The target is the toxin RelE from Aliarcobacter: MIVKATSQFFKKRDSLISKGIISLEEYEETRDRFKANPKDPKIRPHKIDCKKSQTIISISIVNKQERILVNMKDCDDTIAIFSWIGKHREYEKIIKDSRNCKSIFIDCEEAQKALEV

The starting binder is a nanobody (VHH): QVQLVESGGGLVQAGGSLRLSCAASGRTSLLYAMGWFRQAPGKEREFVAAIDLFDGTTYYADSVKGRFTISRDNAKNTVYLQMNSLKPEDTAVYYCAAKLKFNNEFTSPSEYSYWGQGTQVTVSS

Modelled complex:
């Protein structure tokens, strides 16, 4: 499994860090736990029902309520793309409206262009 | 790389029960689901049951609902198929399969990346 992120994800992550909402260490532990085991209970993984064929997994920043939304793409190999990060209230808006779910979908071409985490 | 080893097959009378086991080894942390398929002579391989390894959701073919139960142990590297009220029509080679693809297609053999060698189940009348 290859793990990548969008440039927009990094901008939002850095904003949350600069505001003291999460730390770089908390992000890095969350990332490393996901890379080792996407089912790790410390990151509280959940599938998001977007009523589409594309699989979205929600994980929590360790010891925080903030969520990362991960696009899981099968592009010859499985590519996991950190596509969104935010506070729980913003996360709830995305998962309650299937149109908002579509805003984080990506295709294999976009997945190949994504950045290292 | 993942290796799957089935066990627990055999000969049983109609109305009887059998429990199949599938042990997974290797890089199992990335598996999305595990499942069971079966193939009778002269027939195509058909879906029996699957379990999502993220949330434990189970899926069953209509022909086995209420009689078969798929489960996993706490180690999460072994899945079981408890087969109750067995019928002669359940006679087949049963295959364990493991799925890497993160999609909602659990019933198609083409979506599964790893396969066991199979175990024979024979139900006599």
């Amino acid at each position: 499994m290859i793990v990548k992120a969008t440039s927009q994800f990094f901008k939002k992550r850095d904003s949350l860090i600069s505001k003291g909402i999460i730390s770089l260490e908390e992000y890095e532990e969350t990332r490393d736990r996901f890379k080792a085991n996407p089912k790790d209970p410390k990151i509280r993984p959940h599938k998001i029902d977007c009523k589409k064929s594309q699989t979205i997994i929600s994980i929590s920043i360790v010891n925080k309520q903030e969520r990362i939304l991960v696009n899981m793409k099968d592009c010859d190999d499985t590519i996991a793309i950190f596509s969104w990060i935010g506070k729980h209230r913003e996360y709830e808006k995305i998962i309650k409206d299937s149109r908002n779910c579509k805003s984080i979908f990506i295709d294999c071409e976009e997945a190949q262009k994504a950045l290292e985490v | 790389q993942v290796q799957l080893v089935e066990s627990g097959g055999g000969l049983v009378q109609a109305g009887g029960s059998l429990r199949l086991s599938c042990a997974a080894s290797g890089r199992t942390s990335l598996l999305y689901a595990m499942g069971w398929f079966r193939q009778a002579p002269g027939k195509e391989r058909e879906f029996v049951a699957a379990i999502d390894l993220f949330d434990g959701t189970t899926y069953y073919a209509d022909s086995v609902k209420g009689r078969f139960t798929i489960s996993r142990d706490n180690a999460k590297n072994t899945v079981y198929l408890q087969m109750n009220s067995l019928k002669p029509e359940d006679t087949a080679v049963y295959y364990c399969a493991a799925k890497l693809k993160f999609n909602n297609e659990f019933t198609s053999p083409s979506e599964y990346s790893y396969w066991g060698q199979g175990t024979q189940v024979t139900v006599s009348s």

The site on the target spans Met1, a helix end and loop from Lys35 to Lys39, a loop bearing Pro45, His46 and Lys47, and strand residues including Thr55, Ile57, Met72 and Asp74. All three of the nanobody's binding loops, CDR1 to CDR3, reach it. Residues are numbered sequentially along each chain, without an antibody scheme, and every mutation is in the binder. The structures here are computed, not measured, so each effect on binding is a prediction.

## Step 1: positions 29 and 30

What do glutamine in place of Ser29 and phenylalanine in place of Leu30 do to the interaction? They are predicted to tighten it, and both enter the running best.

In CDR1, Phe30 keeps leucine's contacts with the target's Met1 and Pro38 and adds Ala36, so a ring may cover this nonpolar patch more fully. Gln29 still meets the target's Asn37 and Lys39 but lacks serine's hydrogen bond to Ala36. This step cannot divide the credit.

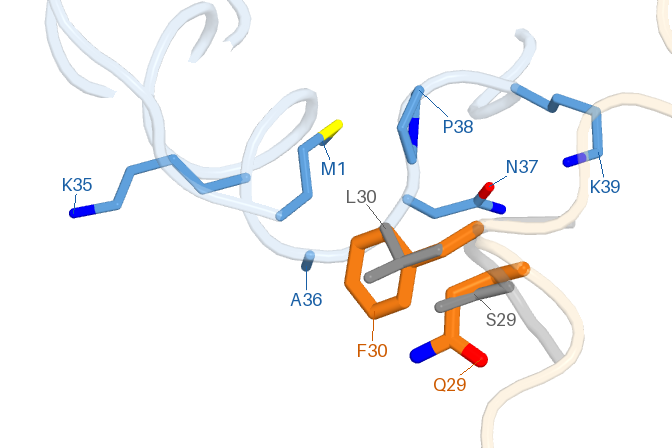
Gln29 and Phe30 near the target's Met1 and Lys35 to Lys39, with old side chains gray, new ones orange and target residues blue. Dashes in these pictures mark polar contacts in a single prediction; a bond that most other predictions lack is treated as absent in the text.

## Step 2: positions 55 and 110

Are serine in place of Asp55 and glutamate in place of Ser110 expected to enhance or reduce affinity? Neither is expected, and the running best stands.

In this design, CDR2's position 55 only grazes the target's Lys47 with either side chain, and position 110 in CDR3 makes no lasting contact.

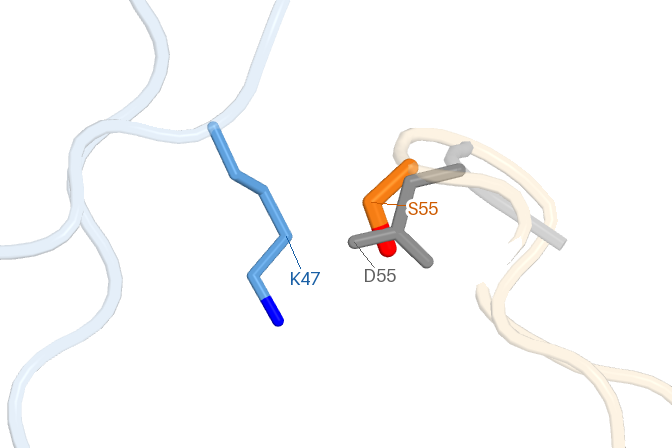
Serine in place of Asp55, beside the target's Lys47.

## Step 3: positions 54 and 57

Would isoleucine in place of Phe54 and aspartate in place of Thr57 tighten or loosen the grip? The prediction is a tighter grip, and both are carried forward.

In CDR2, Asp57 forms a salt bridge with the target's Lys47, where threonine had no steady partner. Ile54 gives up the target's Pro38 but gains His46 and Lys47. The binder's Asp55 now rests against that histidine, and its Thr28 backbone hydrogen-bonds to the target's Lys39. Charge pairing and a closer fit could both contribute.

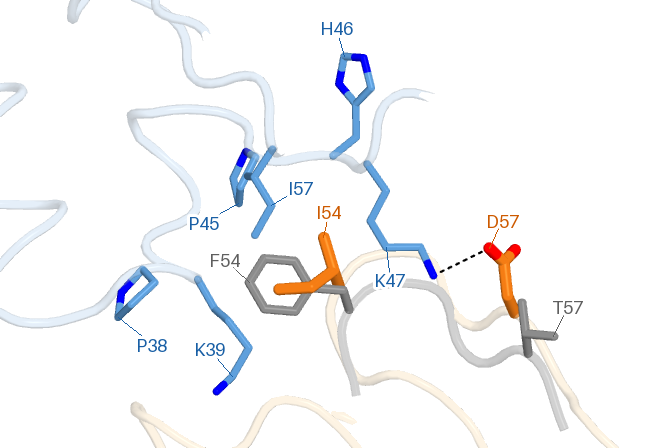
Ile54 and Asp57 with the target's Lys39, Pro45, His46 and Lys47.

## Step 4: positions 52 and 54

Is predicted binding worse or better with glutamate in place of Asp52 and lysine in place of Ile54? Far worse, so both are dropped.

No reliable bound arrangement emerges, leaving the new contacts unknown. Lysine may be repelled by the target's Lys39 and Lys47, which isoleucine lay against, and the longer glutamate may upset Asp52's salt bridge to Lys47.

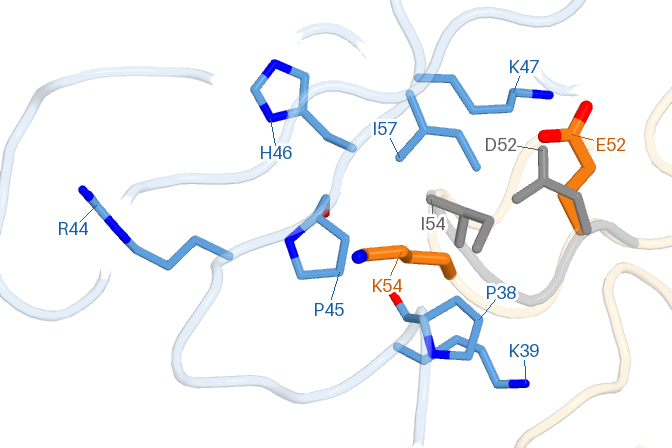
Glu52 and Lys54 laid onto the earlier design's pose, near the target's Lys39, Arg44 and Lys47.

## Step 5: position 53

What does glycine in place of Leu53 do to the interaction? Nothing notable is predicted, and leucine stays.

Most of this CDR2 residue's contact with the target's Lys39 disappears, as does the binder's Gln29 backbone bond to that lysine. Apparently these losses are tolerable.

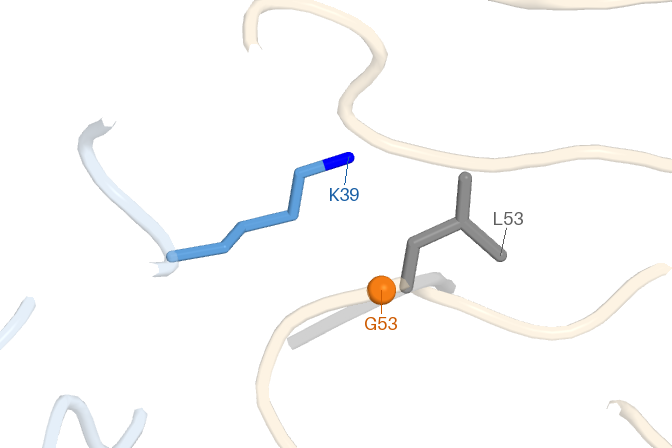
Glycine in place of Leu53, beside the target's Lys39.

## Step 6: position 29

Is serine in place of Gln29 expected to enhance or reduce affinity? It is expected to reduce it, so glutamine remains.

Both residues touch the target's Asn37 and bond to Lys39 through their backbone, so the contacts do not explain the difference. This reversal does suggest that glutamine contributed in step 1.

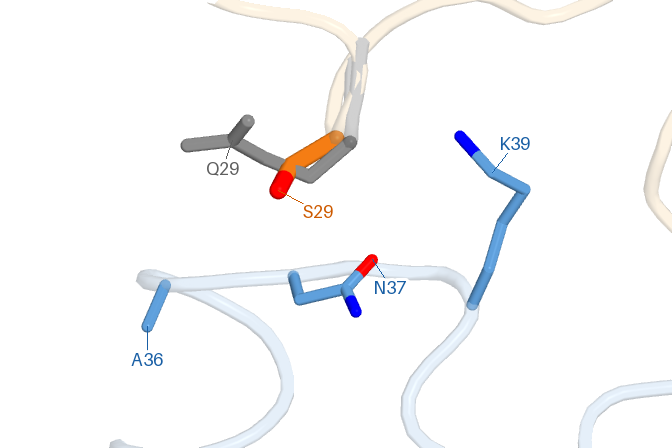
Serine in place of Gln29, near the target's Ala36, Asn37 and Lys39.

## Step 7: position 102

Would tryptophan in place of Phe102 tighten or loosen the grip? The modelled grip tightens, and Trp102 joins the running best.

This CDR3 residue keeps its backbone bond to the target's Thr55 and its contacts with Ile57 and Met72, and now reaches Met1 and Pro38 too. The larger ring probably buries more nonpolar surface. The binder's Tyr32 meanwhile trades a hydrogen bond to the target's Lys47 for contact with Thr55.

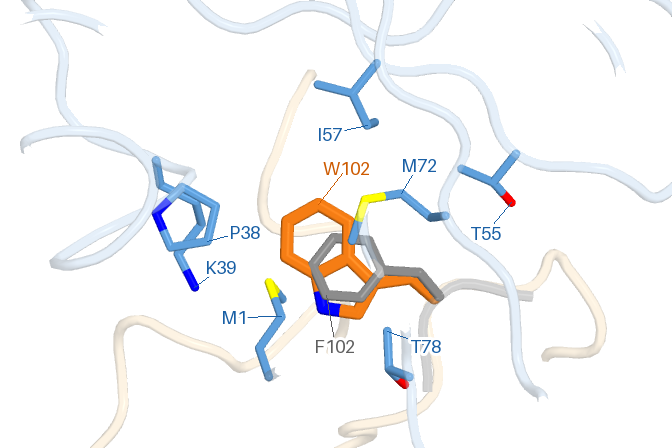
Tryptophan in place of Phe102, among the target's Met1, Pro38, Ile57 and Met72.

## Step 8: positions 52 and 103

Is binding worse or better with phenylalanine in place of Asp52 and glutamine in place of Asn103? Worse, by prediction, and neither is kept.

Uncharged Phe52 forfeits the salt bridge to the target's Lys47, and the binder's Asp55 loses its bond to that lysine's backbone. Gln103 in CDR3 still bonds to the target's Asp74, now through a backbone hydrogen bond. The lost bridge is a plausible cause, though untested alone.

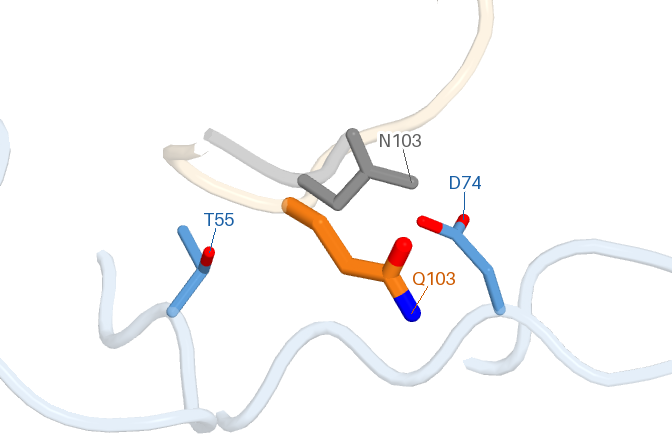
Glutamine in place of Asn103, near the target's Thr55 and Asp74.

## Step 9: position 104

What does threonine in place of Asn104 do to the interaction? It is predicted to hold about level, so asparagine stays.

Asparagine only brushes the target's Lys52 and Thr55, while threonine leans on its Ser53. This edge of CDR3 seems to accept either small polar residue.

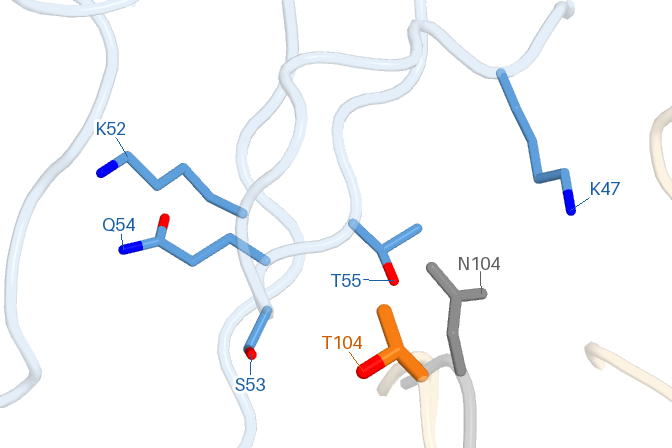
Threonine in place of Asn104, near the target's Lys52, Ser53 and Thr55.

## Step 10: positions 55 and 104

Are proline in place of Asp55 and threonine in place of Asn104 expected to enhance or reduce affinity? A large reduction is expected, and the pair is discarded.

Asp55, peripheral in step 2, now hydrogen-bonds to the target's His46 and the backbone of Lys47. Proline loses both bonds and may distort CDR2. Thr104 gains a bond to the target's Ser53 and made little difference alone, so proline is the likely cause.

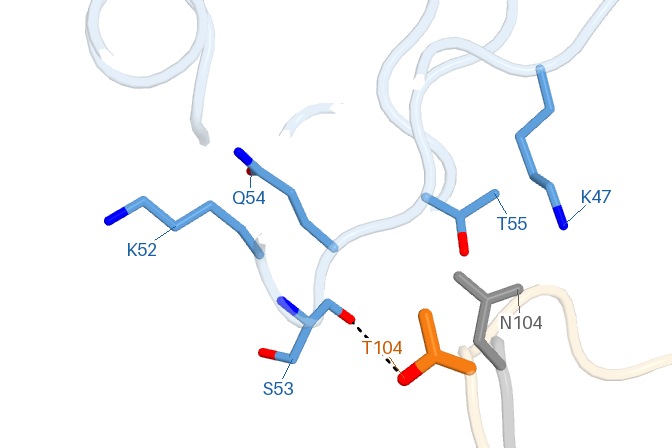
Threonine in place of Asn104, alongside the target's Lys52 to Thr55.

## Step 11: positions 54 and 104

Would phenylalanine in place of Ile54 and aspartate in place of Asn104 tighten or loosen the grip? They are predicted to loosen it greatly, and neither is retained.

Phe54 touches more of the target, adding Pro45 and Ile57, but the binder's Thr28 loses its bond to the target's Lys39. The ring may nudge the binder out of position. Asp104 hardly meets the target, although its charge could also matter.

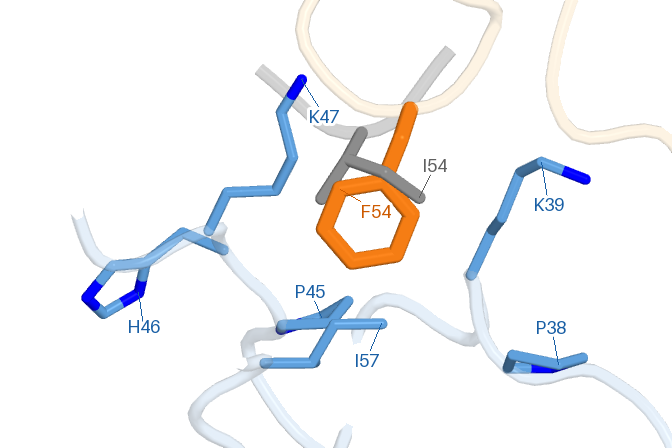
Phenylalanine in place of Ile54, near the target's Lys39, Pro45, His46 and Ile57.

## Step 12: position 29

Is predicted binding worse or better with phenylalanine in place of Gln29? Much worse, so glutamine stays.

The ring gains the target's Ala36, but the binder's Phe30 loses that same contact and Thr28 loses its bond to the target's Lys39. Added bulk may unsettle the rest of CDR1.

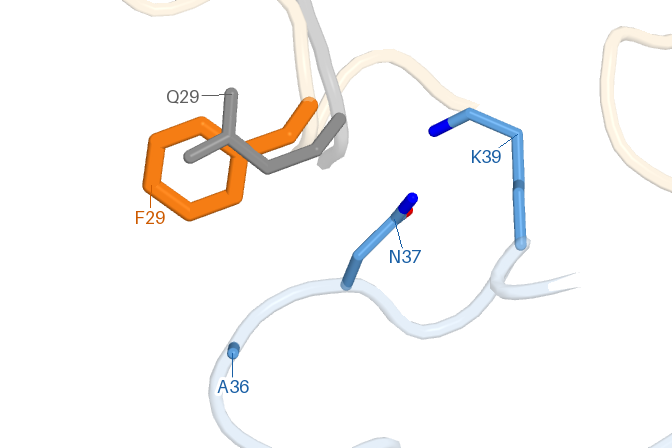
Phenylalanine in place of Gln29, beside the target's Ala36, Asn37 and Lys39.

## Step 13: position 100

What does glutamine in place of Leu100 do to the interaction? Little changes in the prediction, and leucine remains.

Either side chain at this CDR3 position merely skims the target's Thr78, which probably explains why polarity matters so little.

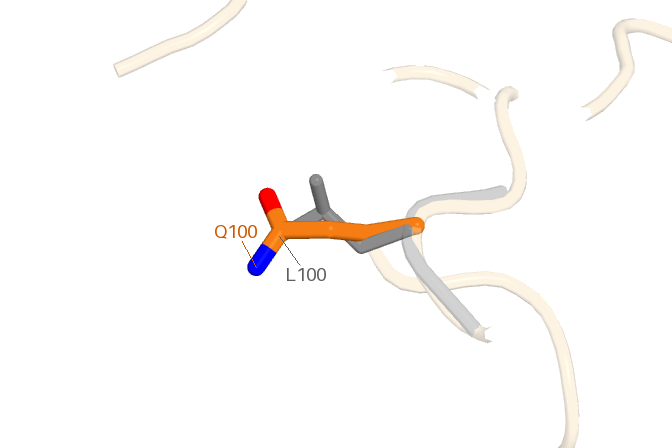
Glutamine in place of Leu100, with no target residue close enough to draw.

## Step 14: positions 29 and 100

Are lysine in place of Gln29 and phenylalanine in place of Leu100 expected to enhance or reduce affinity? Expected to reduce it, and both are set aside.

Both keep their predecessors' contacts, though the binder's Phe30 slips off the target's Ala36. A positive charge near the target's Lys39 may be unwelcome, but the contacts do not settle the cause.

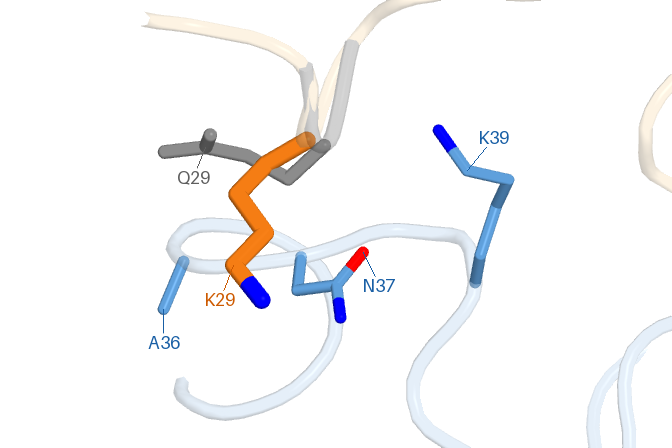
Lysine in place of Gln29, near the target's Ala36, Asn37 and Lys39.

## Step 15: positions 30 and 102

Would leucine in place of Phe30 and phenylalanine in place of Trp102 tighten or loosen the grip? The modelled grip loosens sharply, so the running best stands.

Leu30 loses the target's Met1 and Ala36, and Phe102 loses its Met1 and Pro38. Together, the smaller side chains appear to leave this nonpolar patch poorly covered.

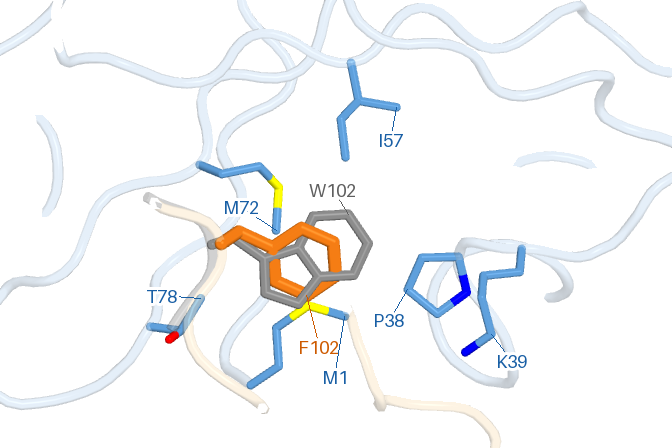
Phenylalanine in place of Trp102, among the target's Met1, Pro38, Ile57 and Met72.

## Step 16: positions 28 and 103

Is binding worse or better with lysine in place of Thr28 and aspartate in place of Asn103? It is predicted to be far worse, and both are dropped.

Lys28 loses threonine's backbone bond to the target's Lys39. Asp103 still bonds to the target's Asp74 but sets a negative charge beside it. Repulsion could be at work in either place.

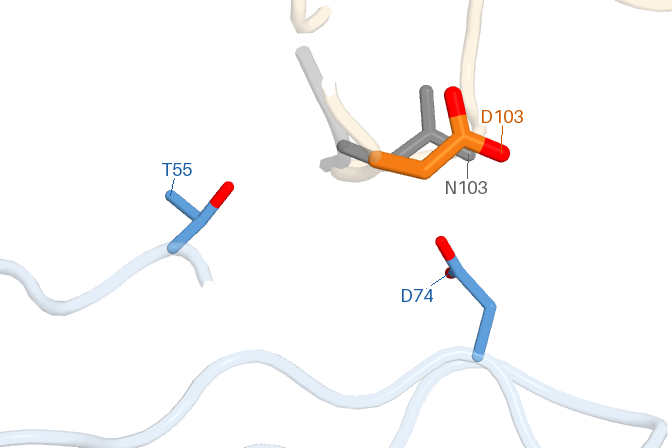
Aspartate in place of Asn103, near the target's Thr55 and Asp74.

## Step 17: positions 30 and 55

What do tyrosine in place of Phe30 and glycine in place of Asp55 do to the interaction? They loosen it in the prediction, and neither is kept.

Tyr30 trades nonpolar contact with the target's Ala36 for hydrogen bonds to the backbone of Lys35 and Ala36. Glycine gives up aspartate's hold on the target's His46 and Lys47. That loss may outweigh any gain, but tyrosine is not tested alone.

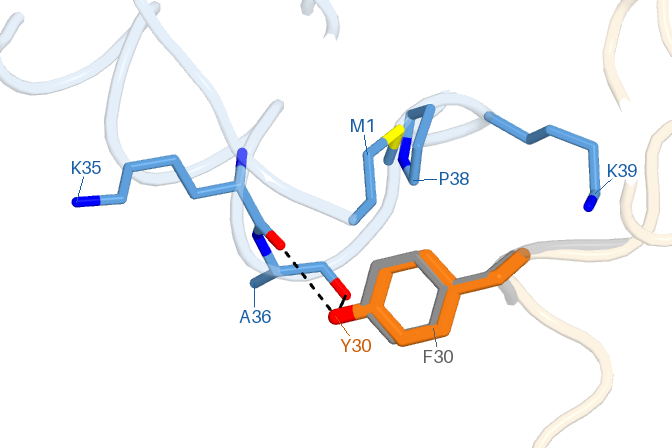
Tyrosine in place of Phe30, near the target's Met1, Lys35, Ala36 and Pro38.

## Step 18: positions 54 and 59

Are tryptophan in place of Ile54 and methionine in place of Tyr59 expected to enhance or reduce affinity? Expected to reduce it greatly, so neither is carried forward.

Trp54 spreads onto the target's Pro38, Pro45 and Ile57 but leaves Lys47, and Met59 in CDR2 lacks tyrosine's hydrogen bond to that lysine. The binder's Thr28 again loses its bond to the target's Lys39, hinting that a ring at 54 shifts CDR1.

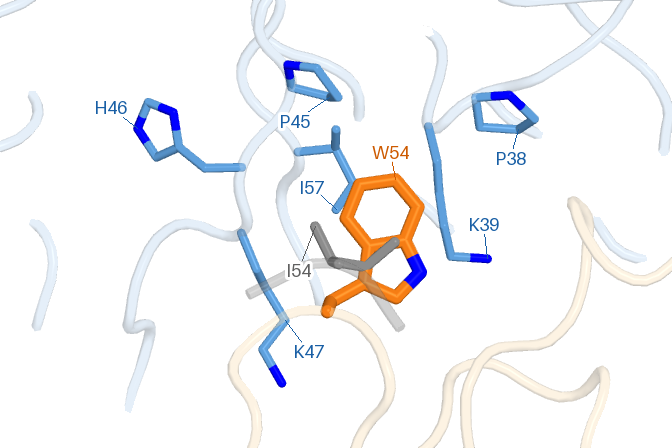
Tryptophan in place of Ile54, near the target's Pro38, Pro45, His46 and Ile57.

## The design and its target

The best design overall comes from step 7 and carries Gln29, Phe30, Ile54, Asp57 and Trp102. It is predicted to bind far better than the starting nanobody, with a confidently modelled interface.

Its sequence is: QVQLVESGGGLVQAGGSLRLSCAASGRTQFLYAMGWFRQAPGKEREFVAAIDLIDGDTYYADSVKGRFTISRDNAKNTVYLQMNSLKPEDTAVYYCAAKLKWNNEFTSPSEYSYWGQGTQVTVSS

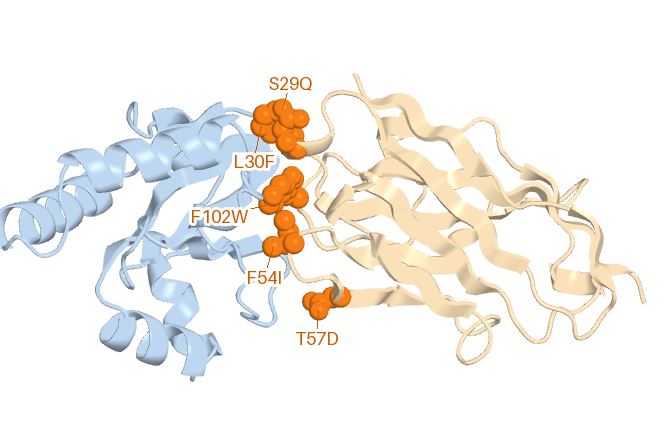
The final complex, with the target pale blue, the binder pale orange and side chains that differ from the start as orange spheres.

What does this target want from a binder? The predictions favor large aromatic side chains, Phe30 and especially Trp102, over the target's nonpolar Met1, Pro38, Ile57 and Met72. Around the target's His46 and Lys47 they favor acids and hydrogen-bond partners, the binder's Asp52, Asp55, Asp57 and Tyr59, with a compact, nonpolar Ile54 among them. They also favor glutamine at 29, CDR1 backbone bonds to the target's Lys39, and neutral Asn103 facing its Asp74.

The binder's positions 53, 100, 104 and 110 each tolerate a substitution with little predicted effect. The predictions argue against serine or phenylalanine at 29 and proline at 55. Less certainly, since these come in paired mutations, they discourage rings at 52 or 54, lysines near the target's own lysines, and an acid beside its Asp74.